The target is thiamine-phosphate synthase from a Gammaproteobacteria bacterium.

Target sequence: MNLKGIYAITDDALLAERNIAEVIESVLQAGISMLQYRGKSGSKSLKLEQSSEILDLCQLYDVPLIINDDLPLCKTIGAHGIHLGDEDENLQEARLRLGNEAIIGVTCHSSLQAAIAAEEAGADYIAFGRFYPSKTKPEAPKAHIHILREAQAMLSVPIVAIGGINAENGAALITAGADMLAVVHSVFGTSEISANTKRLVDLFRP

Starting nanobody, numbered sequentially along the chain: QVQLVESGGGLVQAEGSLRLSCLVSGDVDFNAMMGWYRQAPGKQREFVARISRDGSLLYADSVRGRFTISKDNSKKTLYLQMGSLQPEDTAVYYCRLVDDEEYWGQGTQVTVSS

The two are predicted to dock like this:
Amino acid sequence: MNLKGIYAITDDALLAERNIAEVIESVLQAGISMLQYRGKSGSKSLKLEQSSEILDLCQLYDVPLIINDDLPLCKTIGAHGIHLGDEDENLQEARLRLGNEAIIGVTCHSSLQAAIAAEEAGADYIAFGRFYPSKTKPEAPKAHIHILREAQAMLSVPIVAIGGINAENGAALITAGADMLAVVHSVFGTSEISANTKRLVDLFRP
Amino acid sequence: QVQLVESGGGLVQAEGSLRLSCLVSGDVDFNAMMGWYRQAPGKQREFVARISRDGSLLYADSVRGRFTISKDNSKKTLYLQMGSLQPEDTAVYYCRLVDDEEYWGQGTQVTVSS
């Protein structure tokens, strides 16, 4: 699995008054490399319907769909993987229930030691953040850009950078060692989703 | 208890047509998202066609223009009209409904001979 490129992450509030299928298809057509469904609000049935609809689209575009936190949902719909936070379910349990082909990612914030431990435990990618000011999580601890170079030297798994990333500041993170840029607001919080997503995707073009 | 029962499969020559039906019974919202999926031997189950809750349609690229998904709310039946069938369409076809829970049928075999 070569995880490189833009990793778009959904947000319930940013999608609330939009046609989710049209938005997701526009983002997929723009050339993202991975998509995370992050359903924090809403009923169980709404999450099941939304993630199922998104999974169908992801399959059409051959883009992995990652479920945030919710192991039962991930297994039920047969999504490609799961993303776990430092407060979430055990990585070992997720691997046992999802199998060896599932993509499992882990939030490591600003801790290189946590990333090393996550890789040793079998994570398929690790995520550092927050690198820039973020409207979504304004009080999240900062990660300093040098952690990316250190992690690149020590880890074999892909490195994901997240937090306040846009088309103007993302190139620095790629240069520093990020394999993927995870983005919420710069993709879903704009009226020009397709154009802005393409600008982000273009950061990975030679 | 919710049940999805597929019918209409069978053996057909290439370029032929079949119409699959999926009868839904039990206490379920028939306006829910419904779709067709298929699994060929040795392959993973794959998406074929879907009707979303708002009535919008989605088709896999491999079937676009040849298959038509539709439903009849009064009969609680989902349909897949399959035209211009090719040997690559050979698979077990499954009906799916996503309401408060995910429901699958037992599948119906479609075999396309050359």

All structures and outcomes here come from computed models of the complex, and none is measured.

What does D99A do in the binder's CDR3?

Prediction: The candidate ranks better than the starting design. Asp99 only grazes the target's Ser45 and Leu48, and Ala99 does the same, so the contacts do not explain the gain. D99A enters the parent sequence.

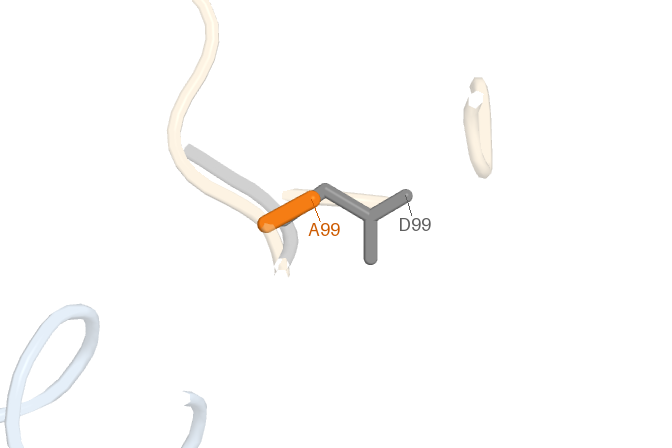
D99A, with the old side chain in gray and the new one in orange; target residues, blue in the close-ups, are too distant to appear here. Dashes in these pictures mark polar contacts in a single prediction; some don't hold up in repeat predictions, and the text doesn't count them.

What happens with M33L in CDR1?

Prediction: The ranking holds about level, and the parent sequence stays. Leucine, another hydrophobic side chain of similar size, rests against the target's Ser52 and Glu53 as methionine does. Elsewhere, the binder's Arg50 gains a salt bridge to Glu53, while its Phe47 loses its packing against the target's Leu60.

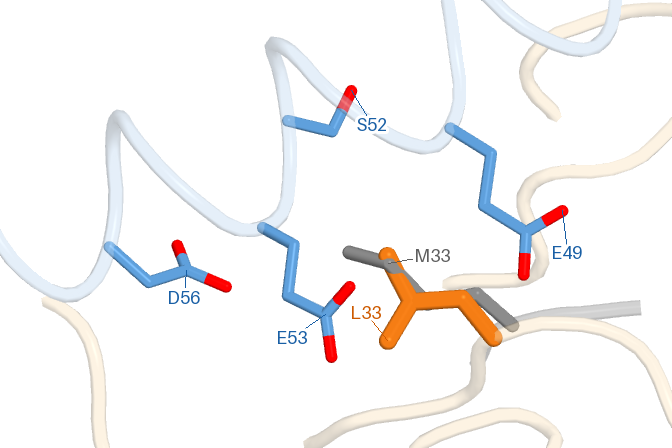
M33L beside the target's Glu49, Ser52, Glu53 and Asp56.

How does L58I + D100T + E101D fare?

Prediction: This candidate ranks far worse. In CDR2, Leu58 lies against the target's Leu57 and Leu60, whereas Ile58, which branches closer to the backbone, keeps only Leu57. In CDR3, Thr100 sits more snugly on the target's Ser45, and position 101 still skims its Leu48. Reduced hydrophobic cover is a plausible cause, though the substitutions cannot be separated.

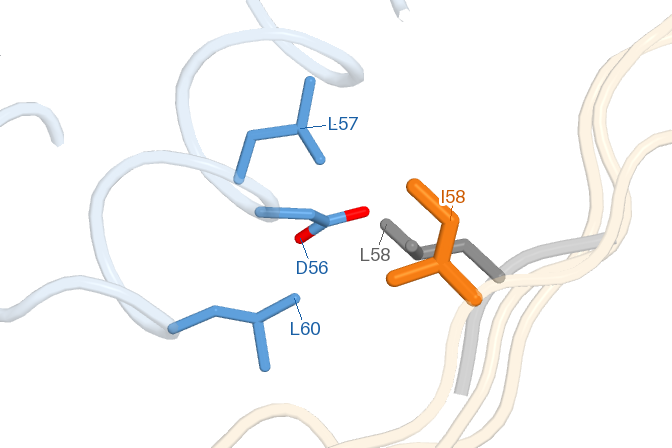
L58I with the target's Asp56, Leu57 and Leu60.

What comes of Y59D + V98A?

Prediction: The pair ranks worse. Val98 in CDR3 fits against the target's Leu48 and Ser52, which the smaller alanine only brushes. Position 59 in CDR2 stays marginal to the target's Leu60. The binder's Glu102 picks up packing on Leu48, but perhaps too little to replace the valine's.

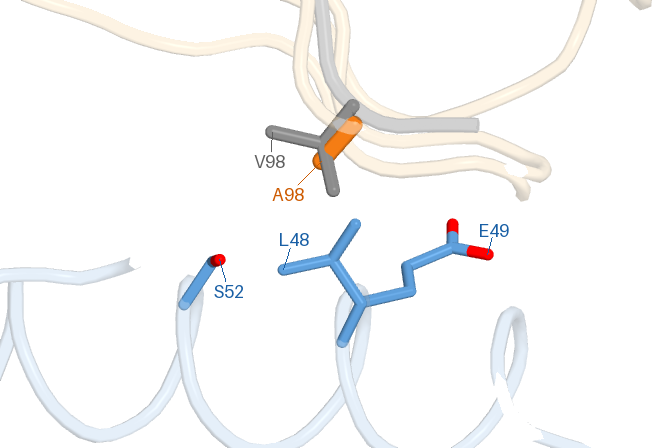
V98A facing the target's Leu48, Glu49 and Ser52.

Where does R96Q, in CDR3, leave the design?

Prediction: It ranks about the same. Arg96 hydrogen-bonds to the target's Ser52, while the shorter, neutral glutamine has no lasting contact. That bond appears to contribute little, and the parent sequence keeps its arginine.

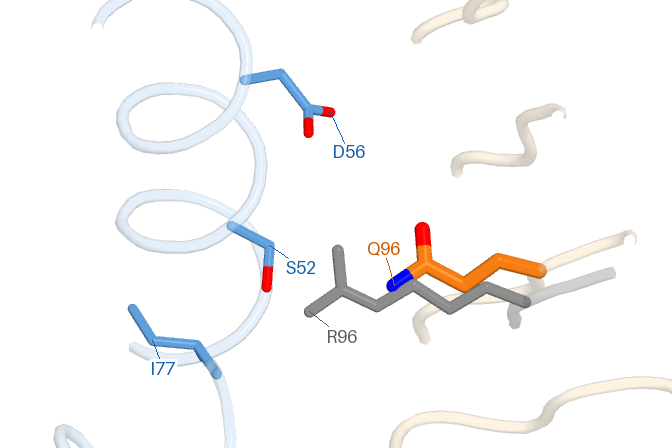
R96Q near the target's Ser52, Asp56 and Ile77.

What is the effect of D54S + L58R + E101Y?

Prediction: The result ranks far worse, with no reliable placement on the target. In the parent sequence, Asp54 in CDR2 and Glu101 make only glancing contact with the target's Asn19 and Leu48, respectively. Leu58 has more to lose, since a charged arginine is a poor match for the target's Leu57 and Leu60. That makes L58R a suspect, though it is not tested alone.

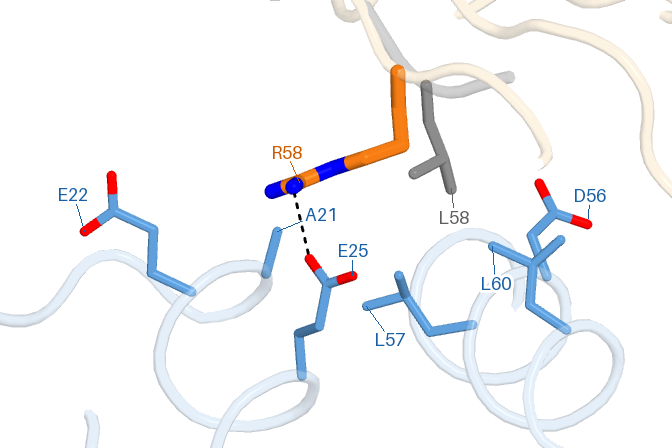
L58R with target residues including Asp56, Leu57 and Leu60.

How about R50Y + S52Y + E101V?

Prediction: Again the candidate ranks far worse, and its position on the target is uncertain. In the parent's CDR2, Arg50 forms a salt bridge with the target's Asp56, lies along Glu53 and hydrogen-bonds to that residue's backbone. The binder's Ser52 also hydrogen-bonds to Glu53. Bulky tyrosines may crowd this polar patch, while the role of Val101 is unknown.

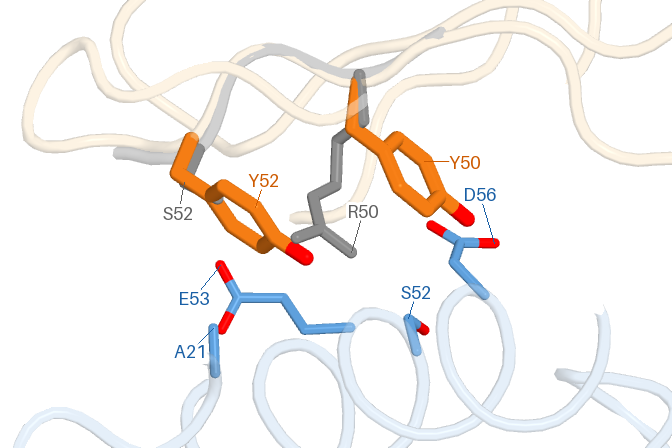
R50Y + S52Y overlaid on the parent's pose, near the target's Ser52, Glu53 and Asp56.

What does R50Y + A99I + E102D bring?

Prediction: It ranks far worse and yields no dependable docking arrangement. Besides replacing Arg50, it enlarges the peripheral Ala99 and shortens Glu102, which rests on the target's Thr76. Both Tyr50 candidates fall steeply, suggesting that a ring suits this site poorly, although each carries other substitutions.

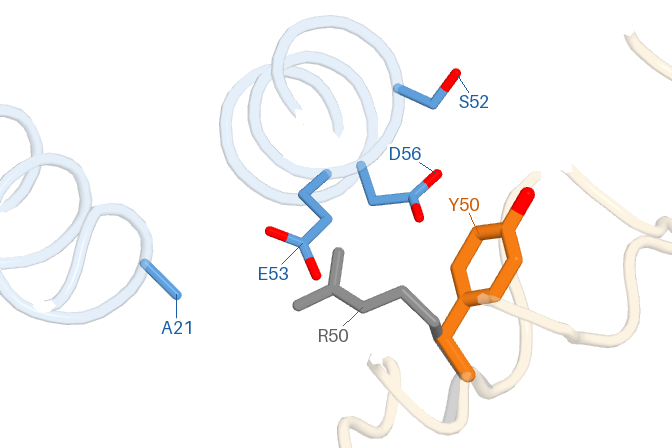
R50Y overlaid on the parent's pose, near the target's Ser52, Glu53 and Asp56.

What happens with R50K alone?

Prediction: Lysine ranks far worse. It keeps the salt bridge to the target's Asp56 but loses arginine's packing and backbone hydrogen bond at Glu53. Positive charge alone is apparently not enough, and the shape and hydrogen-bonding geometry of the side chain may matter more.

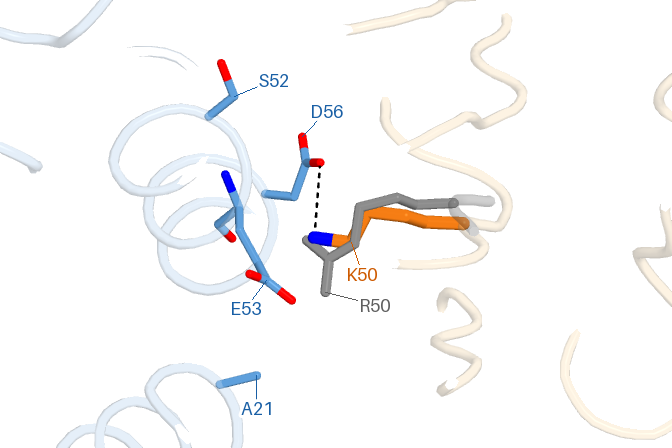
R50K beside the target's Ser52, Glu53 and Asp56.

How does the binder respond to S52L + R96P + V98I?

Prediction: The trio ranks far worse, and the model cannot settle on a binding position. Leu52 cannot make serine's side-chain hydrogen bond to the target's Glu53, and Ile98 adds bulk where valine meets the target's Leu48 and Ser52. Because R96Q costs little, any harm from Pro96 more likely comes from constraining the backbone than from losing arginine's bond.

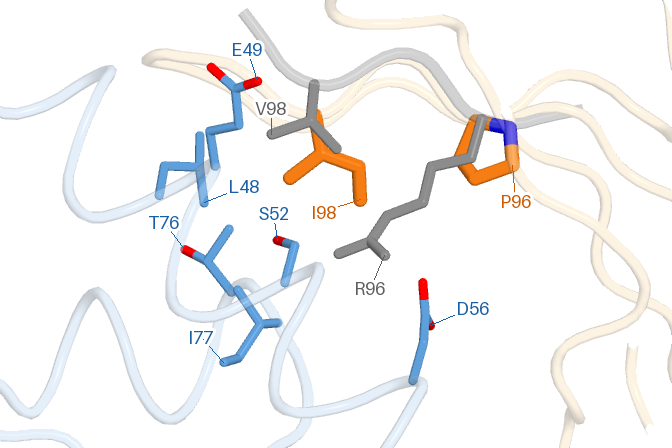
R96P + V98I overlaid on the parent's pose, with target residues including Leu48, Ser52 and Asp56.

What does F30M + E102V do?

Prediction: This pair ranks better and joins the parent sequence. Position 30 in CDR1 has no persistent target contact either way. Val102 lies on the target's Thr76 as glutamate does, possibly benefiting from having no charge to bury. Meanwhile, the binder's Arg50 gains a salt bridge to the target's Glu53, and its Arg96 trades the hydrogen bond to the target's Ser52 for a salt bridge to Asp56. Neither substitution can be credited alone.

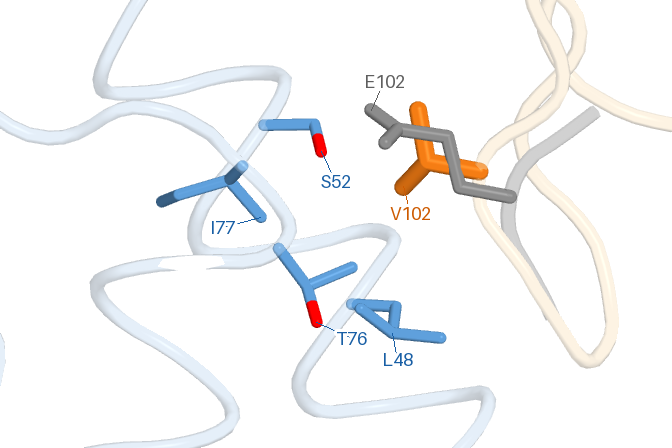
E102V among the target's Leu48, Ser52, Thr76 and Ile77.

What is the outcome of R53Y in CDR2?

Prediction: The substitution ranks far worse. Arg53 forms a salt bridge with the target's Glu49, whereas neutral tyrosine only skims Glu49 and Glu53. With nothing else substituted, the lost charge pairing is the likely cause.

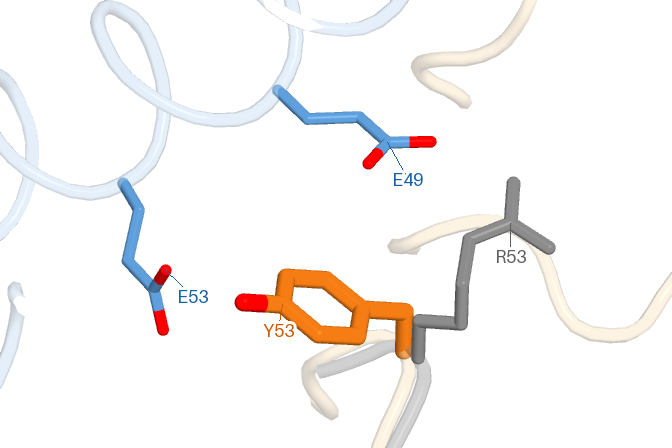
R53Y opposite the target's Glu49 and Glu53.

How does M33L + R50N + E101T compare?

Prediction: It ranks better, and all three substitutions carry forward. Leu33 preserves the packing on the target's Ser52 and Glu53. Asn50 gives up arginine's packing and salt bridge at Glu53 and hydrogen-bonds to the target's Asp56. Thr101 loses glutamate's salt bridge to the target's Lys44 and lightly touches Leu48 and Thr76. The binder's Val102 now also reaches the target's Ile77, while its Ser52 stops hydrogen-bonding to Glu53.

M33L alone makes little difference in an earlier parent, which points toward the other substitutions or the combination. Asn50 also shows that contact with Glu53 is not always needed here, so its loss may not fully explain the lysine result.

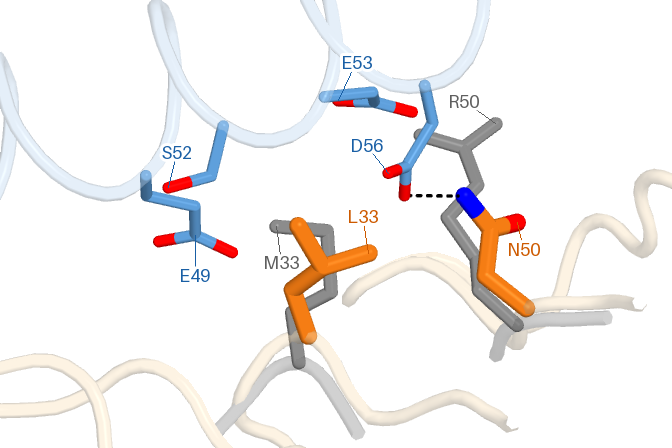
M33L + R50N with the target's Glu49, Ser52, Glu53 and Asp56.

What follows from S52G + V98F + T101P?

Prediction: The candidate ranks far worse, without a trustworthy modelled arrangement. The binder's Ser52 and Thr101 touch the target only lightly, but glycine and proline can alter loop shape. Phenylalanine may also be too large for Val98's place against the target's Leu48 and Ser52.

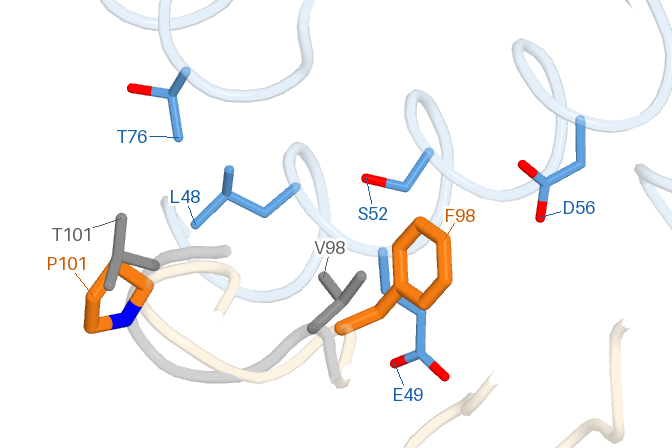
V98F + T101P overlaid on the parent's pose, with target residues including Leu48, Ser52 and Thr76.

What about Y59I?

Prediction: The ranking is essentially unchanged, so Tyr59 stays. Both side chains merely brush the target's Leu60, consistent with a position at the edge of the interface.

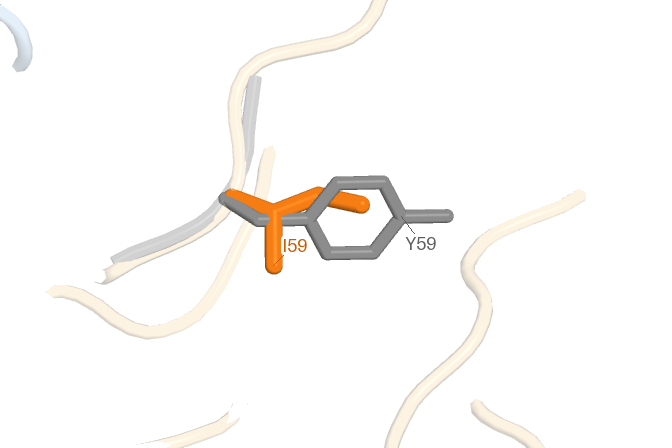
Y59I, with no target residue near enough to be drawn.

Where does A32G + A99D + T101E land?

Prediction: It ranks about level and is not adopted. Position 32 in CDR1 makes no regular target contact, Asp99 grazes the target's Ser45 and Leu48, and Glu101 just reaches Leu48. The binder's Val98 loses its packing on the target's Ser52, and Val102 loses the target's Ile77. Restoring both acidic residues costs little here, so the earlier gain from D99A may depend on context.

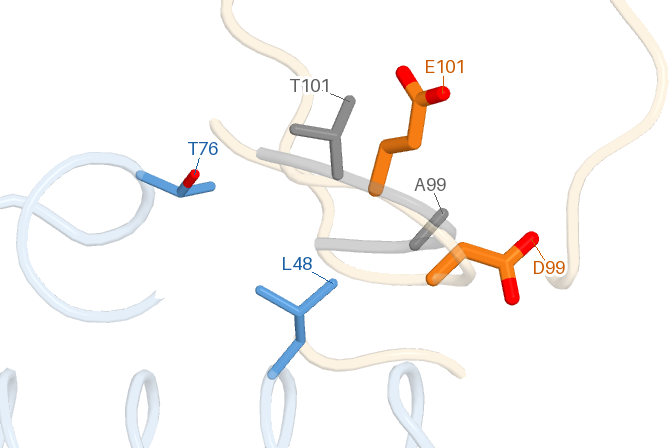
A99D + T101E near the target's Leu48 and Thr76.

The best design carries F30M + M33L + R50N + D99A + E101T + E102V. It ranks far better than the start, and its interface is predicted with confidence.

Final sequence: QVQLVESGGGLVQAEGSLRLSCLVSGDVDMNALMGWYRQAPGKQREFVANISRDGSLLYADSVRGRFTISKDNSKKTLYLQMGSLQPEDTAVYYCRLVADTVYWGQGTQVTVSS

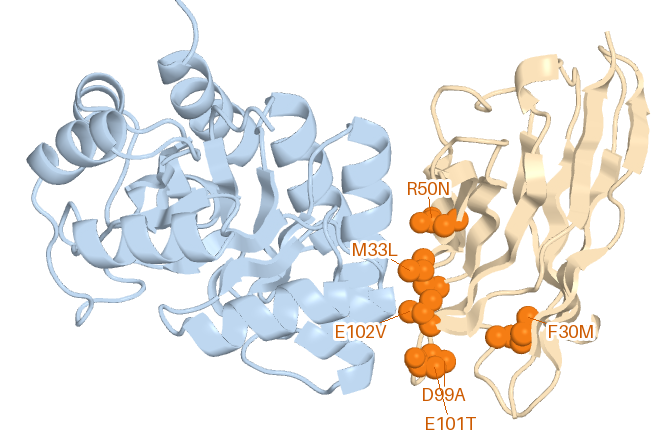
The final complex, with the target in pale blue, the binder in pale orange and the substituted side chains as orange spheres.

The predictions favor a binder that meets this largely helical surface with polar partners for its acids and modest hydrophobic side chains around them. The binder's Arg53 supplies a positive charge for the target's Glu49. The target's Asp56 takes hydrogen bonds from Asn50 and framework Tyr37, plus a salt bridge from Arg96, although that arginine is replaceable in an earlier parent.

For packing, the models favor Leu58 on the target's Leu57 and Leu60, Val98 on its Leu48 and Ser52, and Val102 on its Thr76 and Ile77. Leucine or methionine at binder position 33 covers the target's Ser52 and Glu53, while framework Phe47 lies against its Asp56 and Gln59.

The clearest substitutions to avoid are lysine at binder position 50 and tyrosine at 53. With less certainty, because they appear only in combinations, the predictions also discourage tyrosine at 50, bulky residues at 52, resizing Val98, replacing Leu58 and placing proline in CDR3.